Designing a helical minibinder against a MIP18 family-like domain

This site asks a binder to cover hydrophobic side chains that sit among charged and amide groups, on a surface built from both helices and loops. Burying the former is favorable, while burying the latter without a partner is costly. The target is a eukaryotic MIP18 family-like domain-containing protein.

Target sequence: MEELVNPNPTVFRGNLGKRKRTVEQEKEELCEDVRDPIDGLEIYELIRTIRDPEHPNTLEELQVVDPKLISVDEERQTVRVQFTPTVPHCSLTTLIGLCIGLKLKRCLPRNMKVDICVTPGSHEQEEQVNKQLGDKERVAAALENTNLLNVVESCVNAFE

Starting binder, 64 residues in two helices: DDEREEFIELREQAIEAQIAFNQIFLDELEEDDDDDDDDDREEFEALVKKNREHFERFKERYLS

Backbone model:
Amino acid sequence: MEELVNPNPTVFRGNLGKRKRTVEQEKEELCEDVRDPIDGLEIYELIRTIRDPEHPNTLEELQVVDPKLISVDEERQTVRVQFTPTVPHCSLTTLIGLCIGLKLKRCLPRNMKVDICVTPGSHEQEEQVNKQLGDKERVAAALENTNLLNVVESCVNAFE
Amino acid sequence: DDEREEFIELREQAIEAQIAFNQIFLDELEEDDDDDDDDDREEFEALVKKNREHFERFKERYLS
């Protein structure tokens, strides 16, 4: 039987509370003129508490997102996020990508380009999923659909 | 219990949203008829069909 949804995922301990920032990190945020570049841990903090579309768990708890798979290129003003669906045949994989994309679009400066794709080798239809998520115009048009947007927003806002 | 019922509703909504996203993407490919890459269109049509079949199995298992 092909499972397009993973009914019994492995759940890891997540931290639903805000991560503590050190005193130096808070000091840098208060100094707007000297704010350090956005780094991969800051991106991870923004997306780790997104609720998975098919489970009551966060992307961190399901290990869908991993700070090691997030990269930031300051010169190009580009953020790349690779995410790993809980099973390689997950039919809701692009929905996860939409949630990550919407959250980062809302939280990052407008000049930051965000690339979201599946971890290489993690999905049976990797090329098609990556094409869908990389087509920014069609993603933007799709998010004008109220039903789709409501589901994406419910995931993004679930644990904030 | 109530948590199980909320989970079923979330999955139903998520599956419907995924079908809508795939269908919107497919509809825009069909409107752009100057694309000669029929393999991409067939792959996206297969995704839509697979998602709709998934939804029908979900409805039979949990919503009937």

All structures and binding outcomes here are predicted, not measured. Each variant is made from, and compared with, the best design so far, called the incumbent. Mutations are always in the binder.

R11Q, in helix 1, is worth a look because it leaves predicted binding about the same. Arg11 rests against target Glu54, and glutamine keeps that contact while adding a hydrogen bond to the Glu54 backbone. Binder Phe7 meanwhile loses its hold on the same loop, which may offset the new bond. The starting design remains the incumbent.

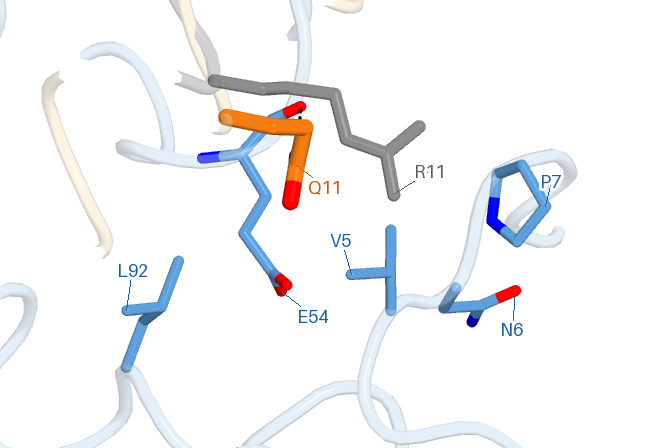
R11Q near target Val5, Pro7 and Glu54, with the old side chain in gray, the new one in orange and target residues in blue. Only one of the repeated predictions is pictured each time, with dashes for its possible hydrogen bonds; the text counts only contacts that most of the models share.

With Q13L, in helix 1, predicted binding stays put. Glutamine and leucine both only graze target Val151, so the added hydrophobicity probably has little to cover. Binder Phe21 gains a contact with target Val139, but the mutation is not kept.

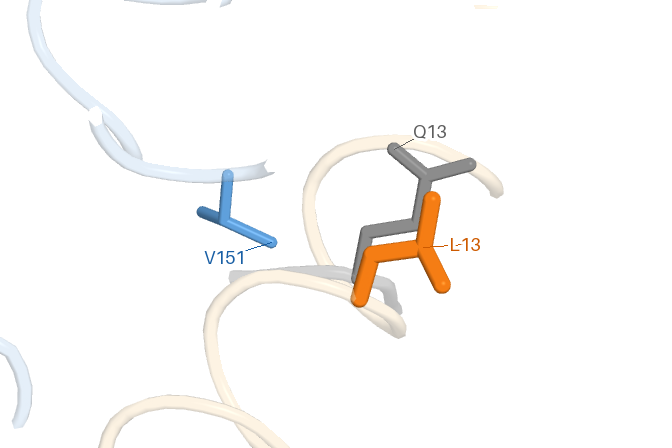
Q13L beside target Val151.

For this binder, R61E is predicted to be binding-neutral. Arg61, near the end of helix 2, brushes target Glu3, and glutamate finds no lasting partner. Binder Phe7 also slips off target Glu54 and Pro56. Tolerance of a charge reversal suggests that position 61 contributes little, and arginine stays.

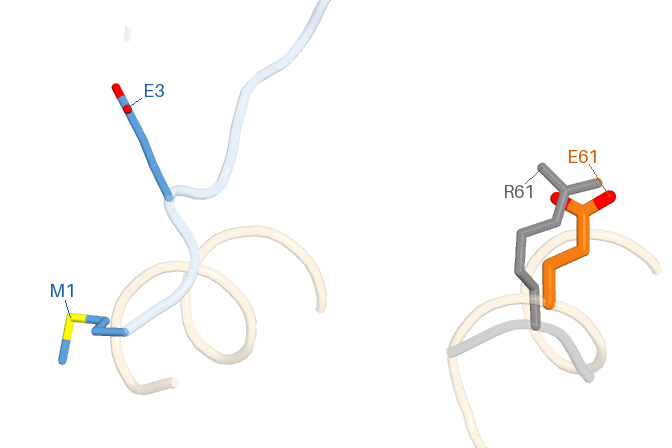
R61E near target Met1 and Glu3.

In this binder, E43Y boosts predicted binding. Glu43, in helix 2, lies against target Gln128 and hydrogen bonds to it, whereas tyrosine keeps only the packing. Binder Phe44, Leu47 and His54 lose contacts with target Gln128, Gln125 and Ser91, respectively. A ring may cover the glutamine better than a carboxylate does, but the contacts alone do not explain the gain. This variant becomes the incumbent.

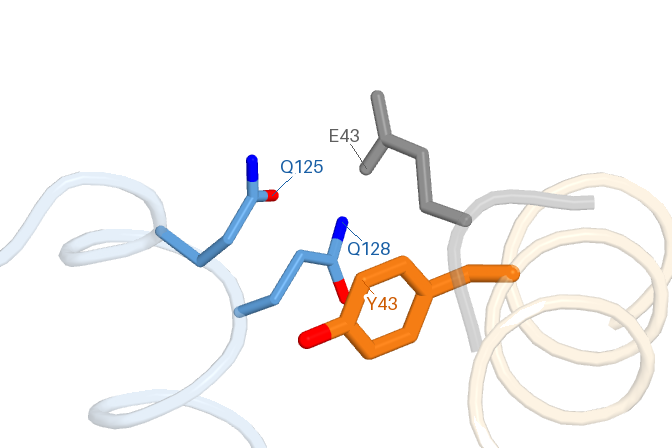
E43Y with target Gln125 and Gln128.

The F44H variant gives a loss in predicted affinity. Phe44, in helix 2, packs against target Gln132, and histidine hydrogen bonds to that residue instead. The new bond apparently does not repay the loss of a larger, nonpolar ring, so phenylalanine stays.

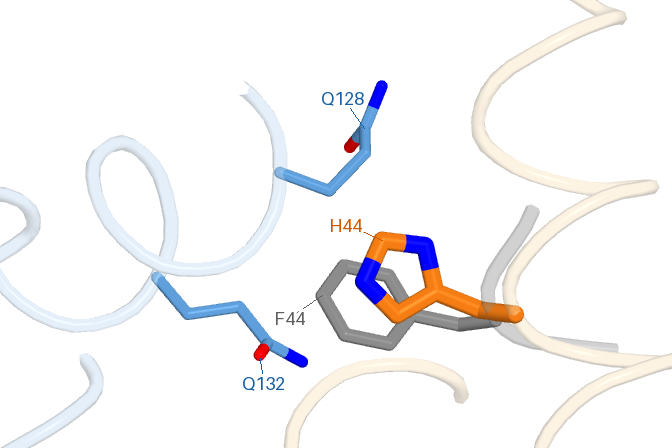
F44H with target Gln128 and Gln132.

The F7E variant is predicted to bind more tightly than the incumbent. Phe7, early in helix 1, lies across target Glu54, His55 and Pro56. Glutamate retains only the Pro56 contact, while binder Tyr43 picks up target Gln125. A polar side chain may suit this polar loop, and a negative charge near the start of a helix is generally stabilizing, though neither explanation is tested here. F7E joins E43Y in the incumbent.

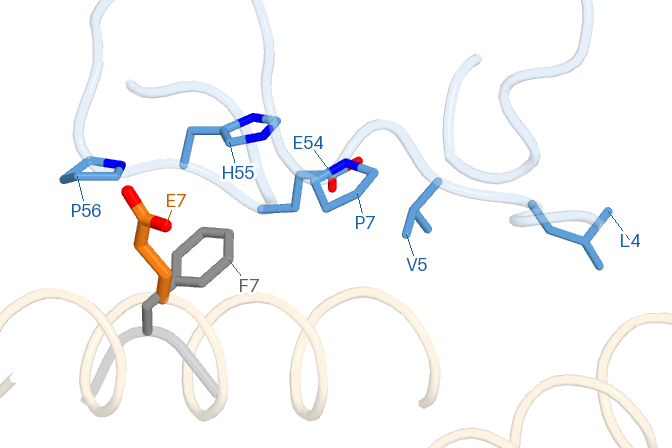
F7E with target Glu54, His55 and Pro56.

D37Y, in helix 2, is of interest because it does not move predicted binding. Asp37 has no stable partner, whereas tyrosine lies against target Lys131 and hydrogen bonds to its backbone and to target Asp135. Binder Phe25 loses target Val139. New contacts evidently need not make a better design, and the mutation is dropped.

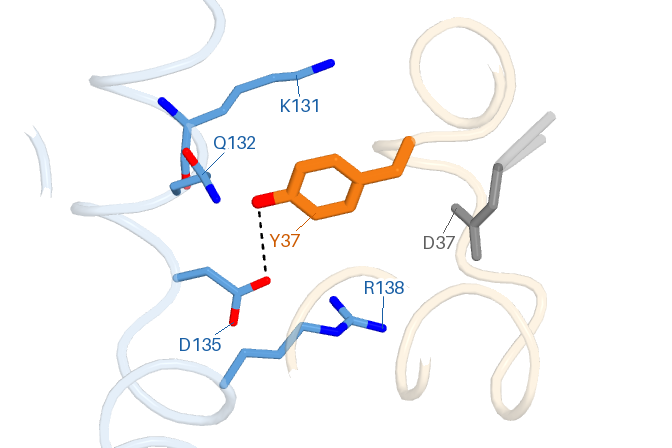
D37Y with target Lys131, Gln132, Asp135 and Arg138.

With R11T, predicted binding goes down sharply. In this incumbent, Arg11 spans target Val5, Pro7 and Glu54 and forms a salt bridge with the last. Threonine keeps only the Glu54 packing. Binder Leu10, Ile24 and Phe25 also shed contacts, although binder Asp40 gains a hydrogen bond to target Gln128. Since glutamine was tolerated, the likelier problem is threonine's short, branched shape and poor helix preference rather than its lack of charge. Arginine stays.

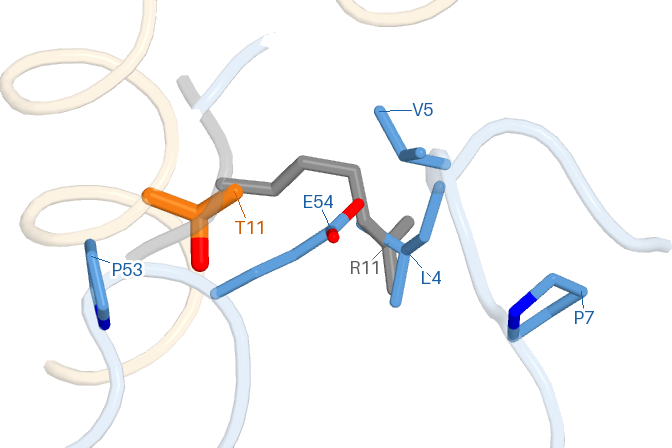
R11T with target Val5, Pro7 and Glu54.

For this binder, Q18M greatly hinders predicted binding. Gln18, midway along helix 1, fits against target Ser91, Leu92 and Leu95 and hydrogen bonds to target Thr94 and the Leu95 backbone. Methionine still touches the leucines but makes neither bond, probably leaving polar groups covered and unpaired. Binder Asn51 gains a hydrogen bond to target Ser91, and binder Phe25 loses target Val139. The incumbent stands.

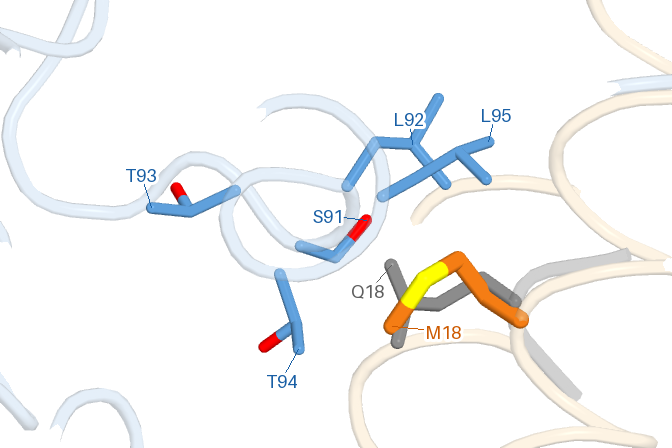
Q18M with target Ser91, Leu92, Thr94 and Leu95.

In this binder, R61K does not alter predicted binding. Neither side chain holds a contact with the target, which agrees with the earlier tolerance of glutamate here. The mutation is not kept.

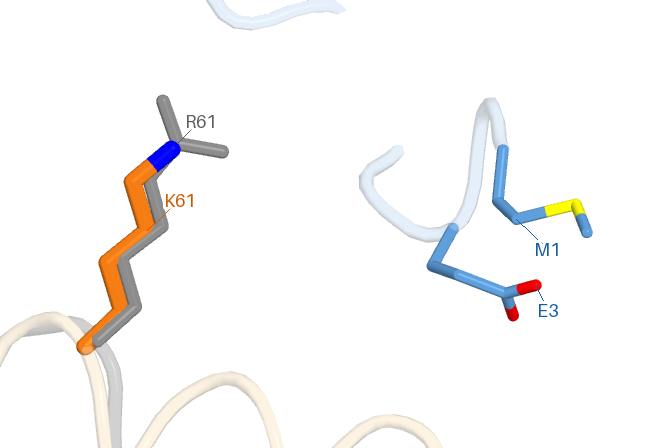
R61K near target Met1 and Glu3.

The variant pairing A14G with F44L gives a large loss in predicted affinity. Ala14, in helix 1, nestles against target Pro53 and Leu92, which glycine hardly reaches. Leu44 likewise only skims target Gln132, and binder Gln18 loses its bond to the target Leu95 backbone. Both mutations remove packing surface, and glycine may also loosen the helix, but their shares of the loss cannot be separated. Neither is kept.

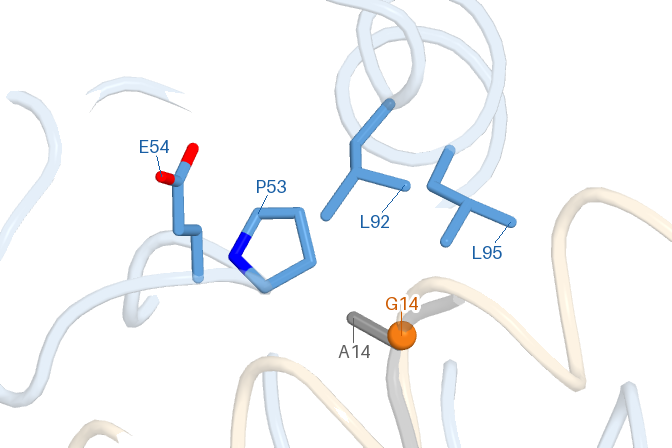
A14G with target Pro53, Leu92 and Leu95.

The variant carrying E28S and L29Y is predicted to bind more tightly than the incumbent. Both positions lie late in helix 1, facing target Arg138. Serine replaces the packing and salt bridge of Glu28 with a hydrogen bond, and tyrosine takes over the packing of Leu29. Binder Tyr43 loses target Gln125. An aromatic ring can pair well with arginine's flat, charged group, but neither mutation is tested alone, so the credit belongs to the pair. Both enter the incumbent.

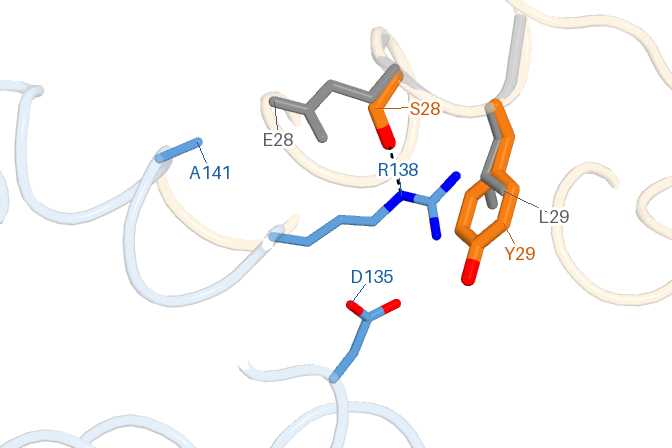
E28S and L29Y with target Asp135, Arg138 and Ala141.

Q18M with D37Y is worth a look because the combination severely impairs predicted binding. Met18 touches target Leu92, Thr94 and Leu95 without glutamine's hydrogen bonds. Position 37 goes from grazing target Arg138 to resting on target Lys131, and binder Phe25 loses target Val139. The earlier single variants point to Q18M as the likely cause. Both mutations are dropped.

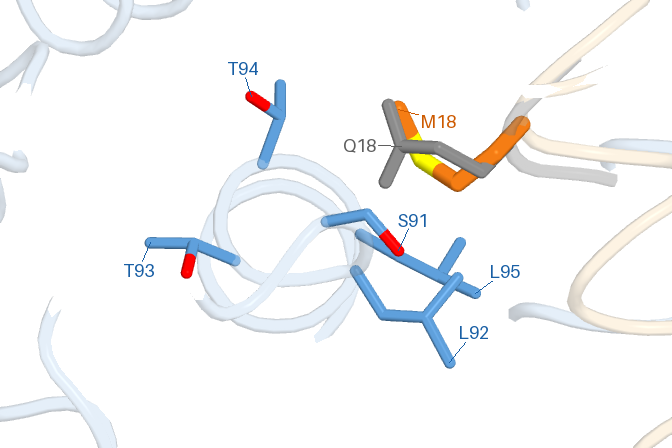
Q18M with target Ser91, Leu92, Thr94 and Leu95.

With L10F, in helix 1, predicted binding stays put. Leu10 lies against target Arg51, Glu54, His55 and Pro56. Phenylalanine keeps Arg51 but turns toward target Pro53, Ser154 and Cys155. Binder Arg11 loses target Pro7 and its salt bridge to Glu54, and binder Ala14 loses target Leu92. The ring seems to trade one set of contacts for another, and leucine stays.

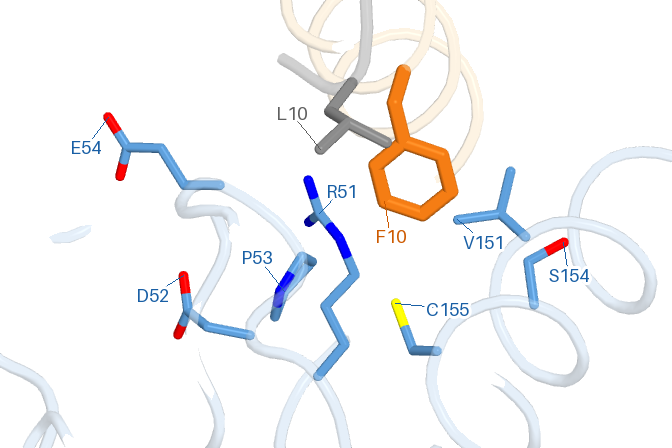
L10F with target Arg51, Pro53, Glu54, Ser154 and Cys155.

For this binder, F25L with H54K greatly hinders predicted binding. Phe25, in helix 1, covers target Gln132, Asp135, Arg138 and Val139, of which leucine reaches only Gln132 and Arg138. In helix 2, Lys54 keeps histidine's contact with target Leu4 but not Val5. Binder Phe21 and Asn22 also let go of target Gln132, and binder Lys50 of target Leu4. The smaller leucine may unsettle the cluster around Gln132, but either mutation could be responsible. The incumbent is unchanged.

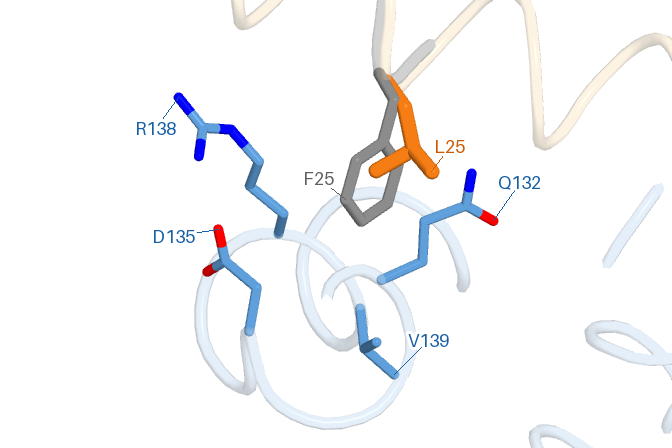
F25L with target Gln132, Asp135, Arg138 and Val139.

In this binder, R11K with N22H sharply reduces predicted binding. Lys11 keeps the salt bridge to target Glu54 but loses target Pro7, and His22, in helix 1, preserves asparagine's hydrogen bond to target Gln132. Binder Gln18 loses its bond to the target backbone, and binder Ile24 and Phe25 lose target Asn145 and Val139, while binder Ser28 settles against target Arg138. The bulkier histidine might displace the helix, though the pair leaves the cause open. Neither mutation is kept.

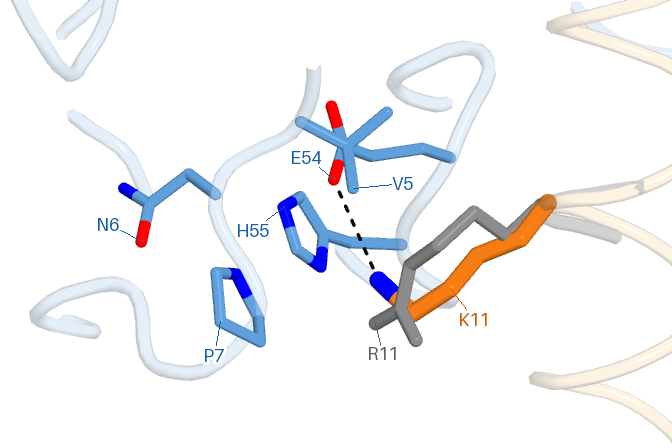
R11K with target Pro7, Glu54 and His55.

The variant with A20I and D32E, both in helix 1, shows parity in predicted affinity. Isoleucine reaches target Asn145, where alanine had no regular contact, and glutamate keeps aspartate's salt bridge to target Arg138. A conserved charge and a little packing on a polar residue seem to change little, and the incumbent stands.

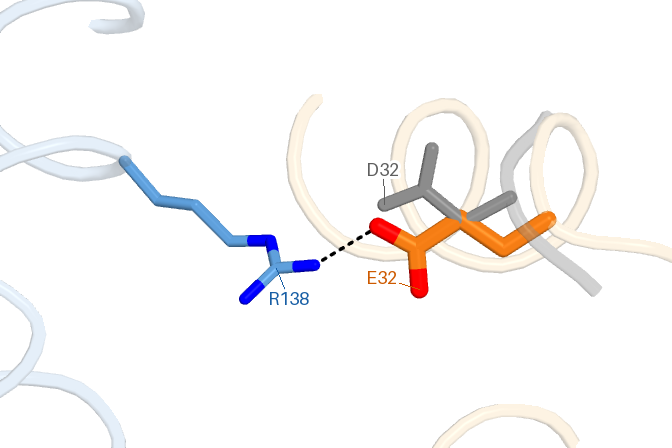
D32E with target Arg138.

Q18M alone, now on the incumbent carrying Ser28 and Tyr29, is predicted to bind less tightly. Methionine retains the packing on target Ser91, Leu92 and Leu95, and binder Ser28 gains packing on target Arg138, but glutamine's hydrogen bonds are again missing. The loss is milder than before, yet it supports the inference that packing cannot replace those bonds. Glutamine stays.

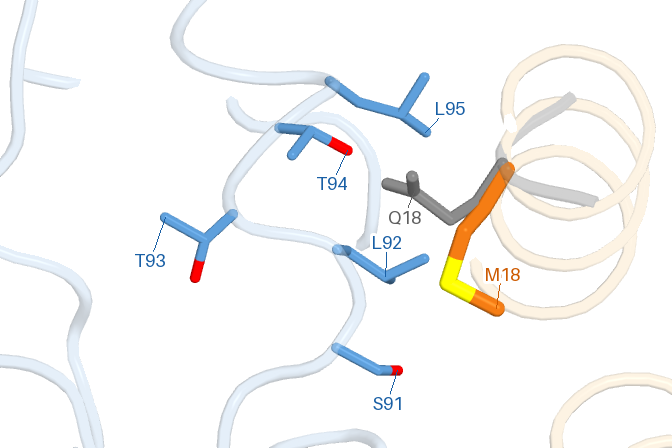
Q18M with target Ser91, Leu92, Thr94 and Leu95.

R11Q, repeated on this incumbent, is of interest because it again leaves predicted binding about the same. Glutamine still rests on target Glu54 but gives up the salt bridge and target Pro7, suggesting that neither is essential. The mutation is not kept.

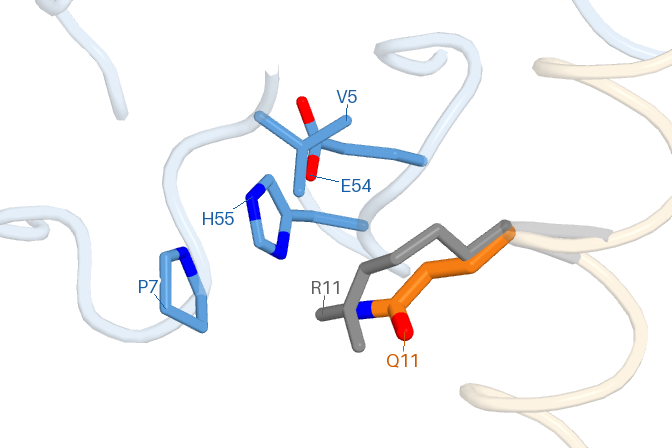
R11Q with target Val5, Pro7, Glu54 and His55.

The best design overall carries F7E, E28S, L29Y and E43Y. It is predicted to bind far better than the starting design, and its interface is modelled with confidence.

Final sequence: DDEREEEIELREQAIEAQIAFNQIFLDSYEEDDDDDDDDDREYFEALVKKNREHFERFKERYLS

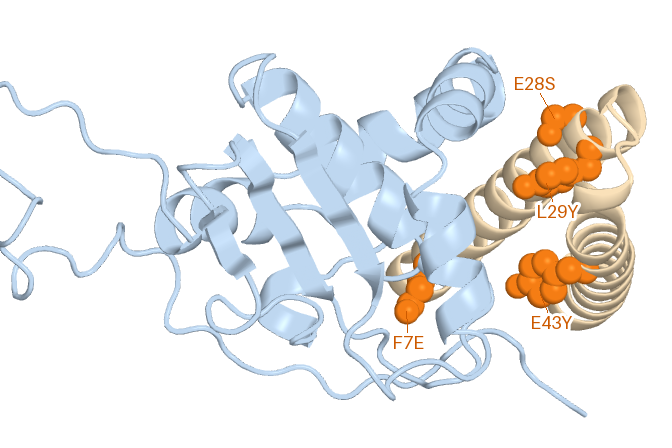
The final complex, with the target in pale blue, the binder in pale orange and side chains that differ from the start as orange spheres.

The predictions favor a binder whose first helix carries most of the interface, combining nonpolar packing with well-placed amides. Gln18 has the clearest support, with its hydrogen bonds to target Thr94 and the Leu95 backbone. Binder Phe21, never varied, covers a patch including target Leu98, Val139, Ala142 and Leu148. Target Gln132 is surrounded by binder Phe21, Asn22, Phe25 and Phe44, and position 44 does better with phenylalanine than histidine. Ala14, Asn22, Phe25 and His54 are prudent to keep, although the evidence for each comes only from paired mutations.

Toward the edges, the predictions favor glutamate at binder position 7, which in the final model touches target Pro56 and hydrogen bonds to target His55. They also favor tyrosine at 43 against target Gln128, and serine at 28 together with tyrosine at 29 around target Arg138, where binder Asp32 supplies a salt bridge. Position 11 appears to need a long, helix-friendly side chain such as arginine or glutamine, while positions 10, 13, 37 and 61 tolerate the changes tried. The predictions argue against methionine at 18, threonine at 11 and histidine at 44, and they counsel caution in shrinking side chains that already pack closely against the target.